# Reading side-chain changes in a minibinder against a DUF306 protein

The target is a DUF306 domain-containing protein from Alistipes.

Target sequence: MKKIFTAAVLFAAMTACCGGAQTALEGTTWKLAEMEGIPAGAIDAGTDAFTLKFDAADTLVSGRTNCNRFFGKYEKQDGKLEFGNLGMTRMACPDMQYEDAFVRMLDEVDRYEIVGSELKLYDDKTLLAGFRAAAPEASAEAERK

Starting binder sequence: GPGYNPPITPELSERIFDFMDKVIKELAKEKGLSEEEFFEKFFDRLEEWFEEEGLPDVSDYVEVRKLN

Here is the predicted structure of the unmutated complex.
């Protein structure tokens, strides 16, 4: 008279062991690790170059290229991701072609995936750029002083 | 002379960005704004602040990059 327990026990065990340990899209500062059109030297030139940070409360993304800072709206649903128009500062710097490449990449994005602490941005099945979660924000707050 | 526009220095750039961030966060609390309305209000606030600070034309320092 104990046949009903088998299914219930399996349900409890399965739900307990299936929690994912993924970095969240929102609230994380993402640092560019790789994309076509930007050489590794430009990516590694500064810890703050080519970043994205998504804020769920206002659906705003912000970040920095190798030169300018930007913000805009984003929309996401079920792995789809689209960026709106960007408000950007208008500084002139060396290597502006990399900023242009980065902004064109954002324009092409329609989808994202997170694997561990890596964010991957796609146009359909084409990988456009890979990002890594950056270290905690303590140094950014100190720099503002 | 007096008509000289100051160059963008790191300090000026940081002041502008800090104010942009403040405006963005304030506008984000308004529900129902279209993107167009958002940027219109954003630039209105920047223009007022630039005038108060004696800064040149906002369009010399901030732009909208259109994405499709």
């Amino acid at each position: 008279m104990k046949k009903i327990f088998t299914a219930a026990v399996l349900f409890a065990a399965m739900t307990a062991c299936c929690g994912g340990a993924q970095t969240a899209l929102e609230g994380t500062t993402w640092k560019l690790a790789e994309m076509e059109g930007i050489p590794a030297g430009a990516i590694d030139a500064g810890t703050d170059a080519f970043t994205l940070k998504f804020d769920a409360a206002d659906t705003l993304v912000s970040g920095r290229t190798n030169c300018n800072r930007f913000f805009g709206k984003y929309e996401k649903q079920d792995g789809k991701l689209e960026f709106g128009n960007l408000g950007m500062t208008r500084m002139a710097c060396p290597d502006m072609q990399y900023e242009d490449a980065f902004v064109r990449m954002l324009d092409e994005v329609d989808r994202y995936e997170i694997v561990g602490s890596e964010l991957k941005l796609y146009d359909d099945k084409t990988l456009l750029a890979g990002f890594r979660a950056a270290a905690p924000e303590a140094s950014a707050e100190a720099e503002r002083k | 002379g007096p008509g000289y526009n100051p160059p963008i220095t790191p300090e000026l750039s940081e002041r502008i960005f800090d104010f942009m961030d403040k405006v963005i966060k304030e506008l984000a609390k308004e529900k129902g704004l279209s993107e167009e309305e958002f940027f219109e209000k954003f630039f209105d606030r920047l223009e007022e602040w630039f005038e108060e600070e004696g800064l040149p034309d906002v369009s010399d320092y901030v732009e909208v990059r259109k994405l499709n």

All structures and binding outcomes here come from computed models of the complex, not from measurements.

## Design 1

Is F42->D + D60->A in the binder positive, negative, or null for predicted affinity?

Result: Strongly negative, most likely. Binder F42, in helix 2, originally rests against target F71, while loop residue D60 only grazes target R90. The variant cannot be placed reliably, so its contacts are unknown, though a charge beside an aromatic ring is plausibly costly. The starting binder remains the incumbent, the best design so far.

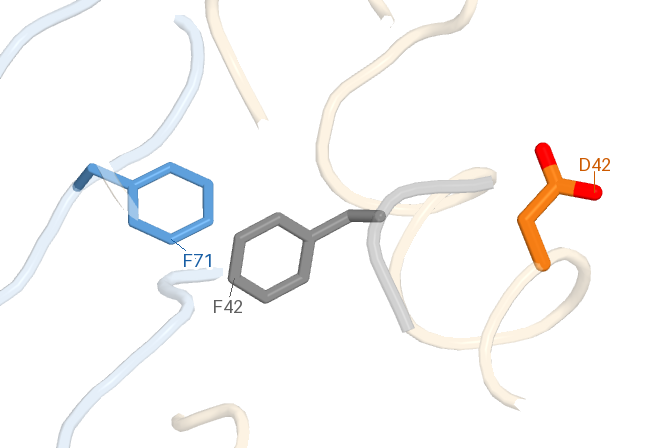
F42->D beside target F71, with the variant laid onto the earlier pose, the old side chain gray, the new one orange and the target blue. Only one of the repeated predictions is pictured each time, with dashes for its possible hydrogen bonds; the text counts only contacts that most of the models share.

## Design 2

Is the F39->Y variant predicted to be a stronger or weaker binder than the incumbent?

Result: Stronger. This helix 2 ring still lies against target F71, N85 and G87, loses contact with L86, and now hydrogen-bonds to the backbone of N85 and G87. The added hydroxyl probably helps by engaging exposed backbone while the ring keeps its packing role. Y39 is carried forward.

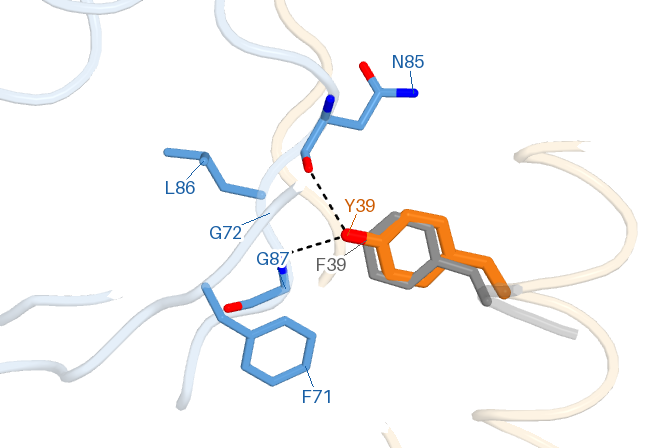
F39->Y among target F71, N85, L86 and G87.

## Design 3

Following S13->A + L67->P, how does modelled binding compare with the incumbent's?

Result: It is worse. Binder S13 only brushes target T89 and M91, and alanine makes no lasting contact. Near the binder's C-terminus, L67 nestles among target F83, G84, L86, L106 and D107, its backbone hydrogen-bonded to N85. Proline, which lacks a backbone NH, retains only the D107 contact, making it the likelier cause.

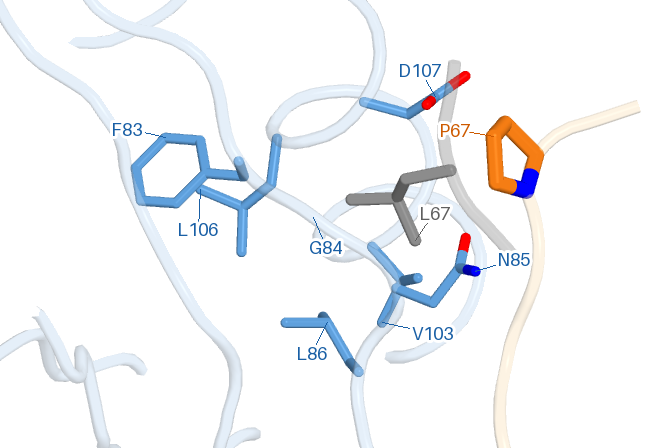
L67->P near target F83, N85, L86, L106 and D107.

## Design 4

True or false: Y39->T + L67->H changes predicted binding very little.

Result: False; it deteriorates sharply. Threonine loses all of binder Y39's contacts with target F71, N85 and G87. Binder H67 finds hydrogen bonds to target E82, D107 and the F83 backbone, but leaves the nonpolar L86 and L106. Lost packing at either position could outweigh the new polar contacts.

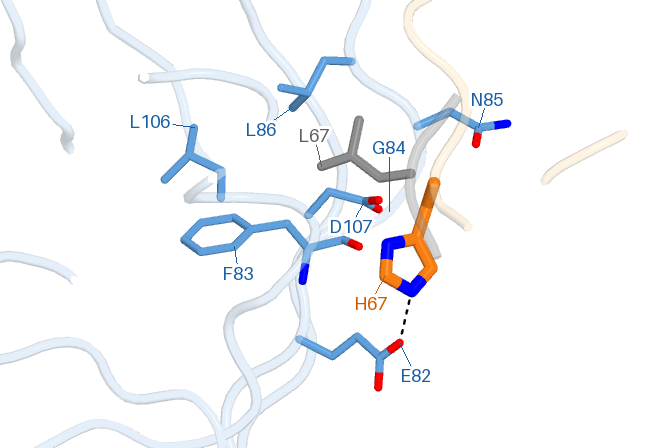
L67->H with target E82, F83, L86, L106 and D107.

## Design 5

Does F42->H + S59->T represent an improvement in predicted binding?

Result: No, a large regression. Binder loop position 59 keeps its backbone hydrogen bond to target R90, whereas H42 no longer holds against target F71. The smaller, more polar ring seems a poor substitute for phenylalanine, although the changes are not tested separately.

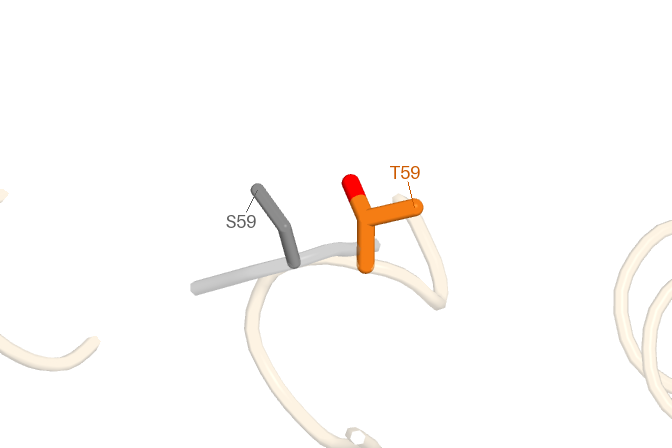
S59->T, with no target residue near enough to be drawn.

## Design 6

Should I expect I8->N + L67->M to leave binding intact, or change it?

Result: Change it for the better, the models predict. Binder loop residue N8 preserves isoleucine's contact with target M91 and adds a hydrogen bond to the R90 backbone. Binder M67 fills much the same site as leucine, trading packing against target F83 for N85. Binder P10 and S13 also settle against target M91. Neither change is isolated, and both are carried forward.

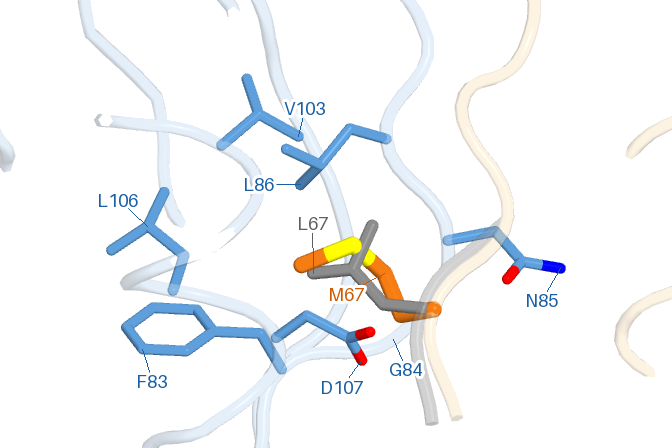
L67->M among target F83, N85, L86, L106 and D107.

## Design 7

How does N8->Y + F42->D rate for predicted affinity: positive, negative, or null?

Result: Negative, most likely, and by a wide margin. The changes replace the binder asparagine that bonds to target R90's backbone and the ring that meets target F71. No dependable arrangement of the complex emerges. Design 1 shares both that behavior and D42, which casts suspicion on the aspartate without clearing Y8.

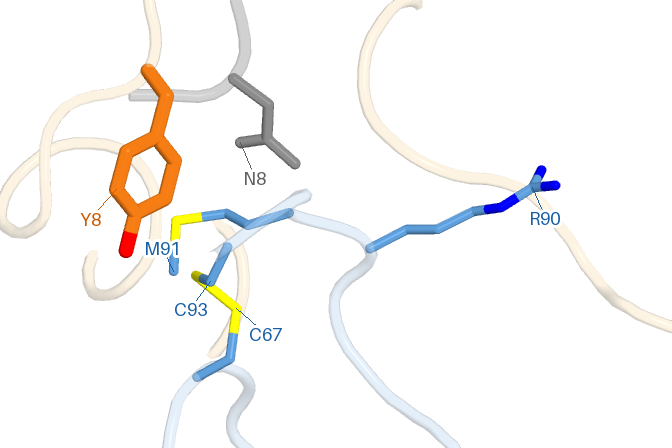
N8->Y near target C67, R90, M91 and C93, with the variant laid onto the earlier pose.

## Design 8

Is the E63->Y variant expected to bind more strongly or more weakly than the incumbent?

Result: Neither; it is about on par. This binder strand position pairs backbone to backbone with target M88 and touches R90 with either side chain. Tyrosine adds packing against M88 and removes a negative charge near target E99, but binder R65 loses its salt bridge to E99. These effects may cancel, and E63 stays.

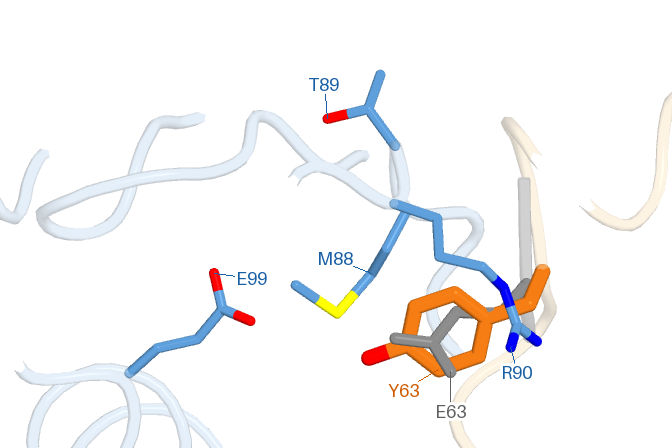
E63->Y beside target M88, T89, R90 and E99.

## Design 9

Following V23->A + M67->L, how does the binder compare with the incumbent?

Result: It is predicted to bind comparably. Binder position 23, in helix 1, has no lasting target contact in either form. Leucine at 67 regains target F83 and keeps L86 and L106. The site appears to accept either nonpolar chain, hinting that N8 matters more in design 6. The incumbent stands.

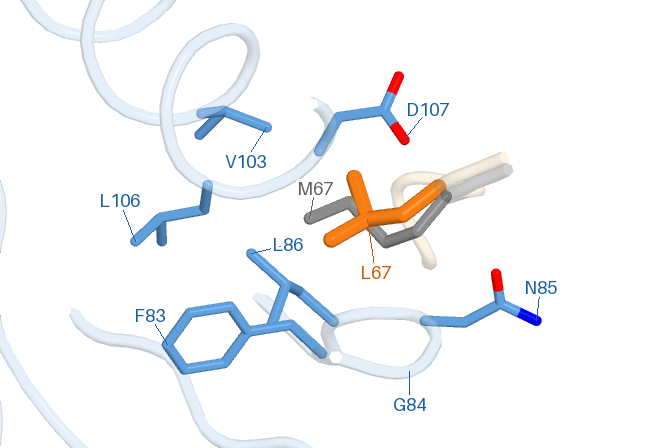
M67->L among target F83, L86, L106 and D107.

## Design 10

True or false: compared with the incumbent, S13->Q + F38->A barely alters modelled binding.

Result: False; it deteriorates. Binder Q13 keeps serine's contact with target M91 and forms hydrogen bonds to target N68, T89 and the C67 backbone. However, binder N8 loses its bond to target R90, and A38, in helix 2, gives up phenylalanine's contact with target F71. Either loss may cost more than glutamine supplies.

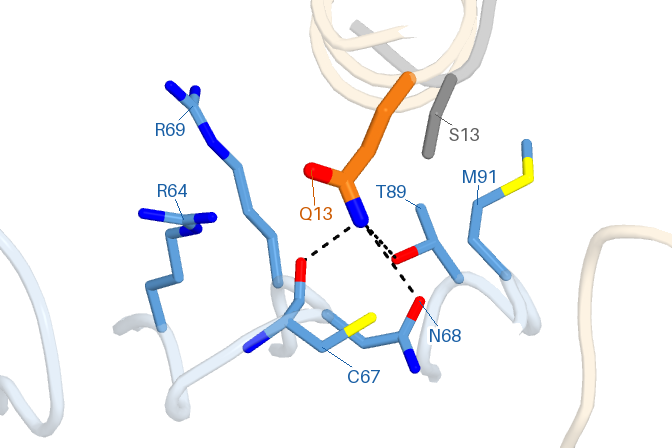
S13->Q near target C67, N68, T89 and M91.

## Design 11

Does E35->M + N68->K improve computed binding?

Result: No, it is a marked regression. Binder E35, in helix 2, hydrogen-bonds to both the side chain and backbone of target N85; methionine loses those bonds and leans on target K73 instead. The binder's last residue keeps its backbone bond to target D107 as lysine. Losing the polar grip on N85 is therefore the more plausible cause.

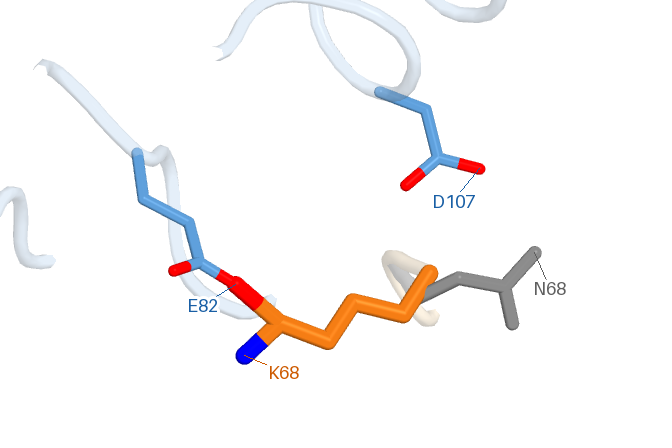
N68->K beside target E82 and D107.

## Design 12

Should I expect V62->F to preserve binding, or change it?

Result: Change it, and much for the worse, by prediction. Valine on the binder's strand only skims target M88, T89 and R90, while phenylalanine presses against target F71, G87 and M88. The added contacts do not explain the drop. The ring may crowd a surface that binder M20 and Y39 already use.

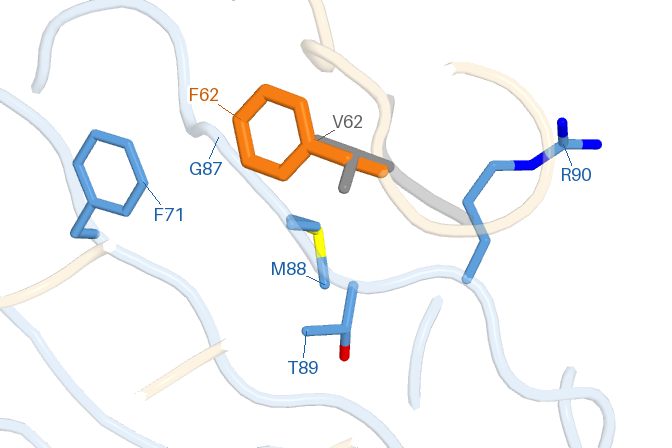
V62->F with target F71, G87, M88, T89 and R90.

## Design 13

Would you rate F42->P + R65->K as positive, negative, or null for predicted affinity?

Result: Negative, most likely. Binder P42 loses target F71 and may distort helix 2. Binder K65 retains backbone pairing with target L86 and contact with M88, but lacks arginine's salt bridges to E99 and D100 and its contact with V103. Binder E35 also lets go of target N85. Both changes could contribute.

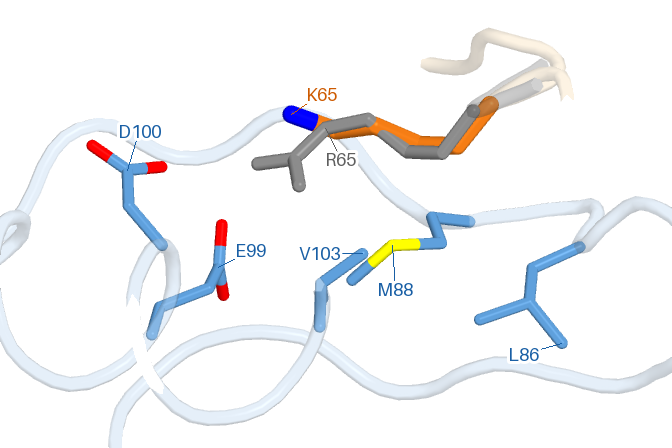
R65->K near target L86, M88, E99, D100 and V103.

## Design 14

Is D21->M + I24->A modelled as a stronger or weaker binder than the incumbent?

Result: Stronger. In binder helix 1, D21 has no stable target partner, whereas methionine reaches target S62 and F71. Shrinking position 24 gives up target L60 but keeps F71, and binder K25 gains salt bridges to target D55 and D58. A flexible nonpolar chain suits the aromatic surface, and alanine may make room for it. The pair is carried forward together.

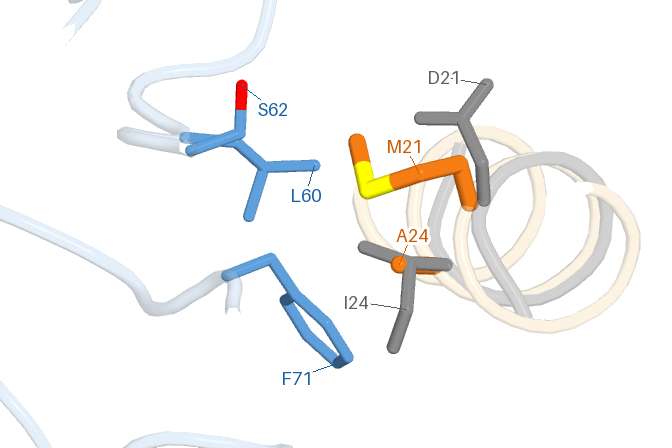
D21->M + I24->A against target L60, S62 and F71.

## Design 15

After E63->Y + V64->I, how does predicted binding compare with the incumbent's?

Result: It is comparable. Binder Y63 maintains backbone pairing with target M88 and adds packing there, but the salt bridge to target R90 disappears, as does binder R65's to target E99. Binder I64 touches target N85 just as valine does. Extra packing perhaps offsets the lost charge pairs, and neither change is kept.

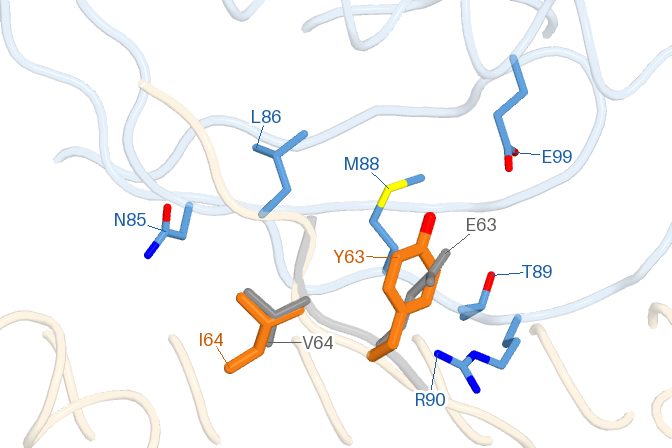
E63->Y + V64->I alongside target N85, M88, R90 and E99.

## Design 16

True or false: Y61->H changes computed binding very little.

Result: True. This binder loop residue meets target R90 through a hydrogen bond between backbones, which histidine preserves. That probably explains why the choice between these rings matters so little. Y61 stays.

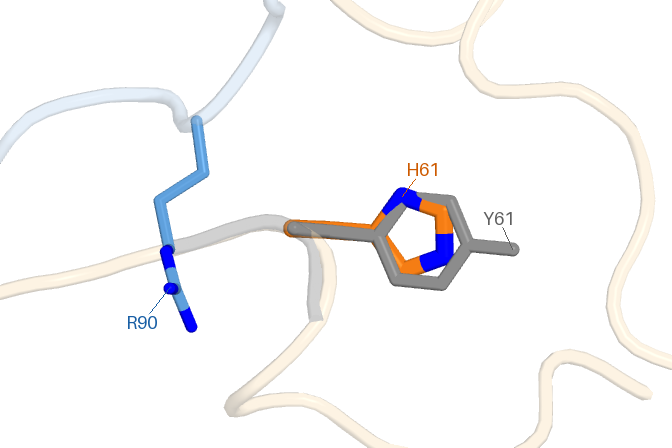
Y61->H beside target R90.

## Design 17

Does the E53->Q + M67->L variant represent a predicted improvement?

Result: No; modelled binding is neither better nor worse. Binder position 53, in helix 2, makes no persistent target contact, charged or neutral. Leucine at 67 again swaps packing against target N85 for F83 while keeping the backbone bond to N85, echoing design 9. The incumbent is unchanged.

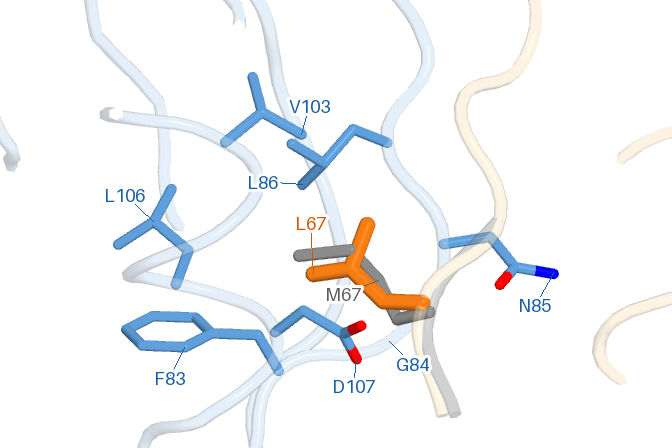
M67->L with target F83, N85, L86 and L106.

## Design 18

Should I expect N68->H in the binder to leave binding intact, or change it?

Result: Leave it intact, according to the prediction. Histidine keeps the backbone hydrogen bond to target D107 and also bonds to it through its side chain. At a chain end, where water probably competes, such a bond may be worth little. Binder N68 stays.

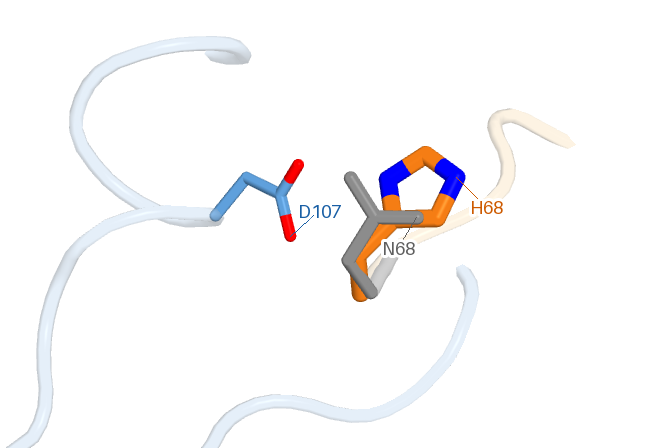
N68->H beside target D107.

## The overall best

Design 14 ranks highest and is predicted to bind far better than the start. It carries I8->N + D21->M + I24->A + F39->Y + L67->M.

Final binder sequence: GPGYNPPNTPELSERIFDFMMKVAKELAKEKGLSEEEFYEKFFDRLEEWFEEEGLPDVSDYVEVRKMN

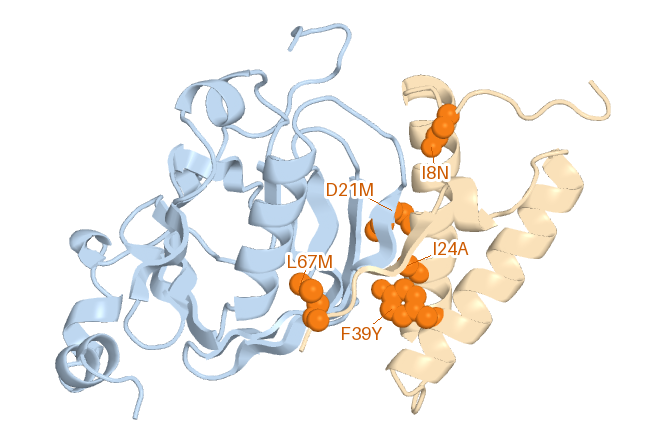
The whole final complex, with the target pale blue, the binder pale orange and side chains that differ from the start as orange spheres.

## What this target wants from a binder

The predictions favor nonpolar cover for target F71, supplied by binder M20, M21, A24, F38, Y39 and F42. Tyrosine at 39 is the one gain isolated by a single change, combining packing with hydrogen bonds to the target backbone.

They also favor a binder strand paired with the target's L86 to R90 stretch through the backbone of positions 61, 63 and 65. Position 61 tolerates histidine and 63 tolerates tyrosine, while arginine at 65 reaches target E99 and D100. Leucine or methionine at binder 67 suits target L86 and L106. Around these sit polar partners: binder E35 for target N85, binder N8 for the target R90 backbone, and binder K25 for target D55 and D58.

The models disfavor a bulky ring at binder 62. On the less certain evidence of paired changes, they also disfavor aspartate, histidine or proline at 42, removing the rings at 38 or 39, methionine at 35, lysine at 65, and proline or histidine at 67.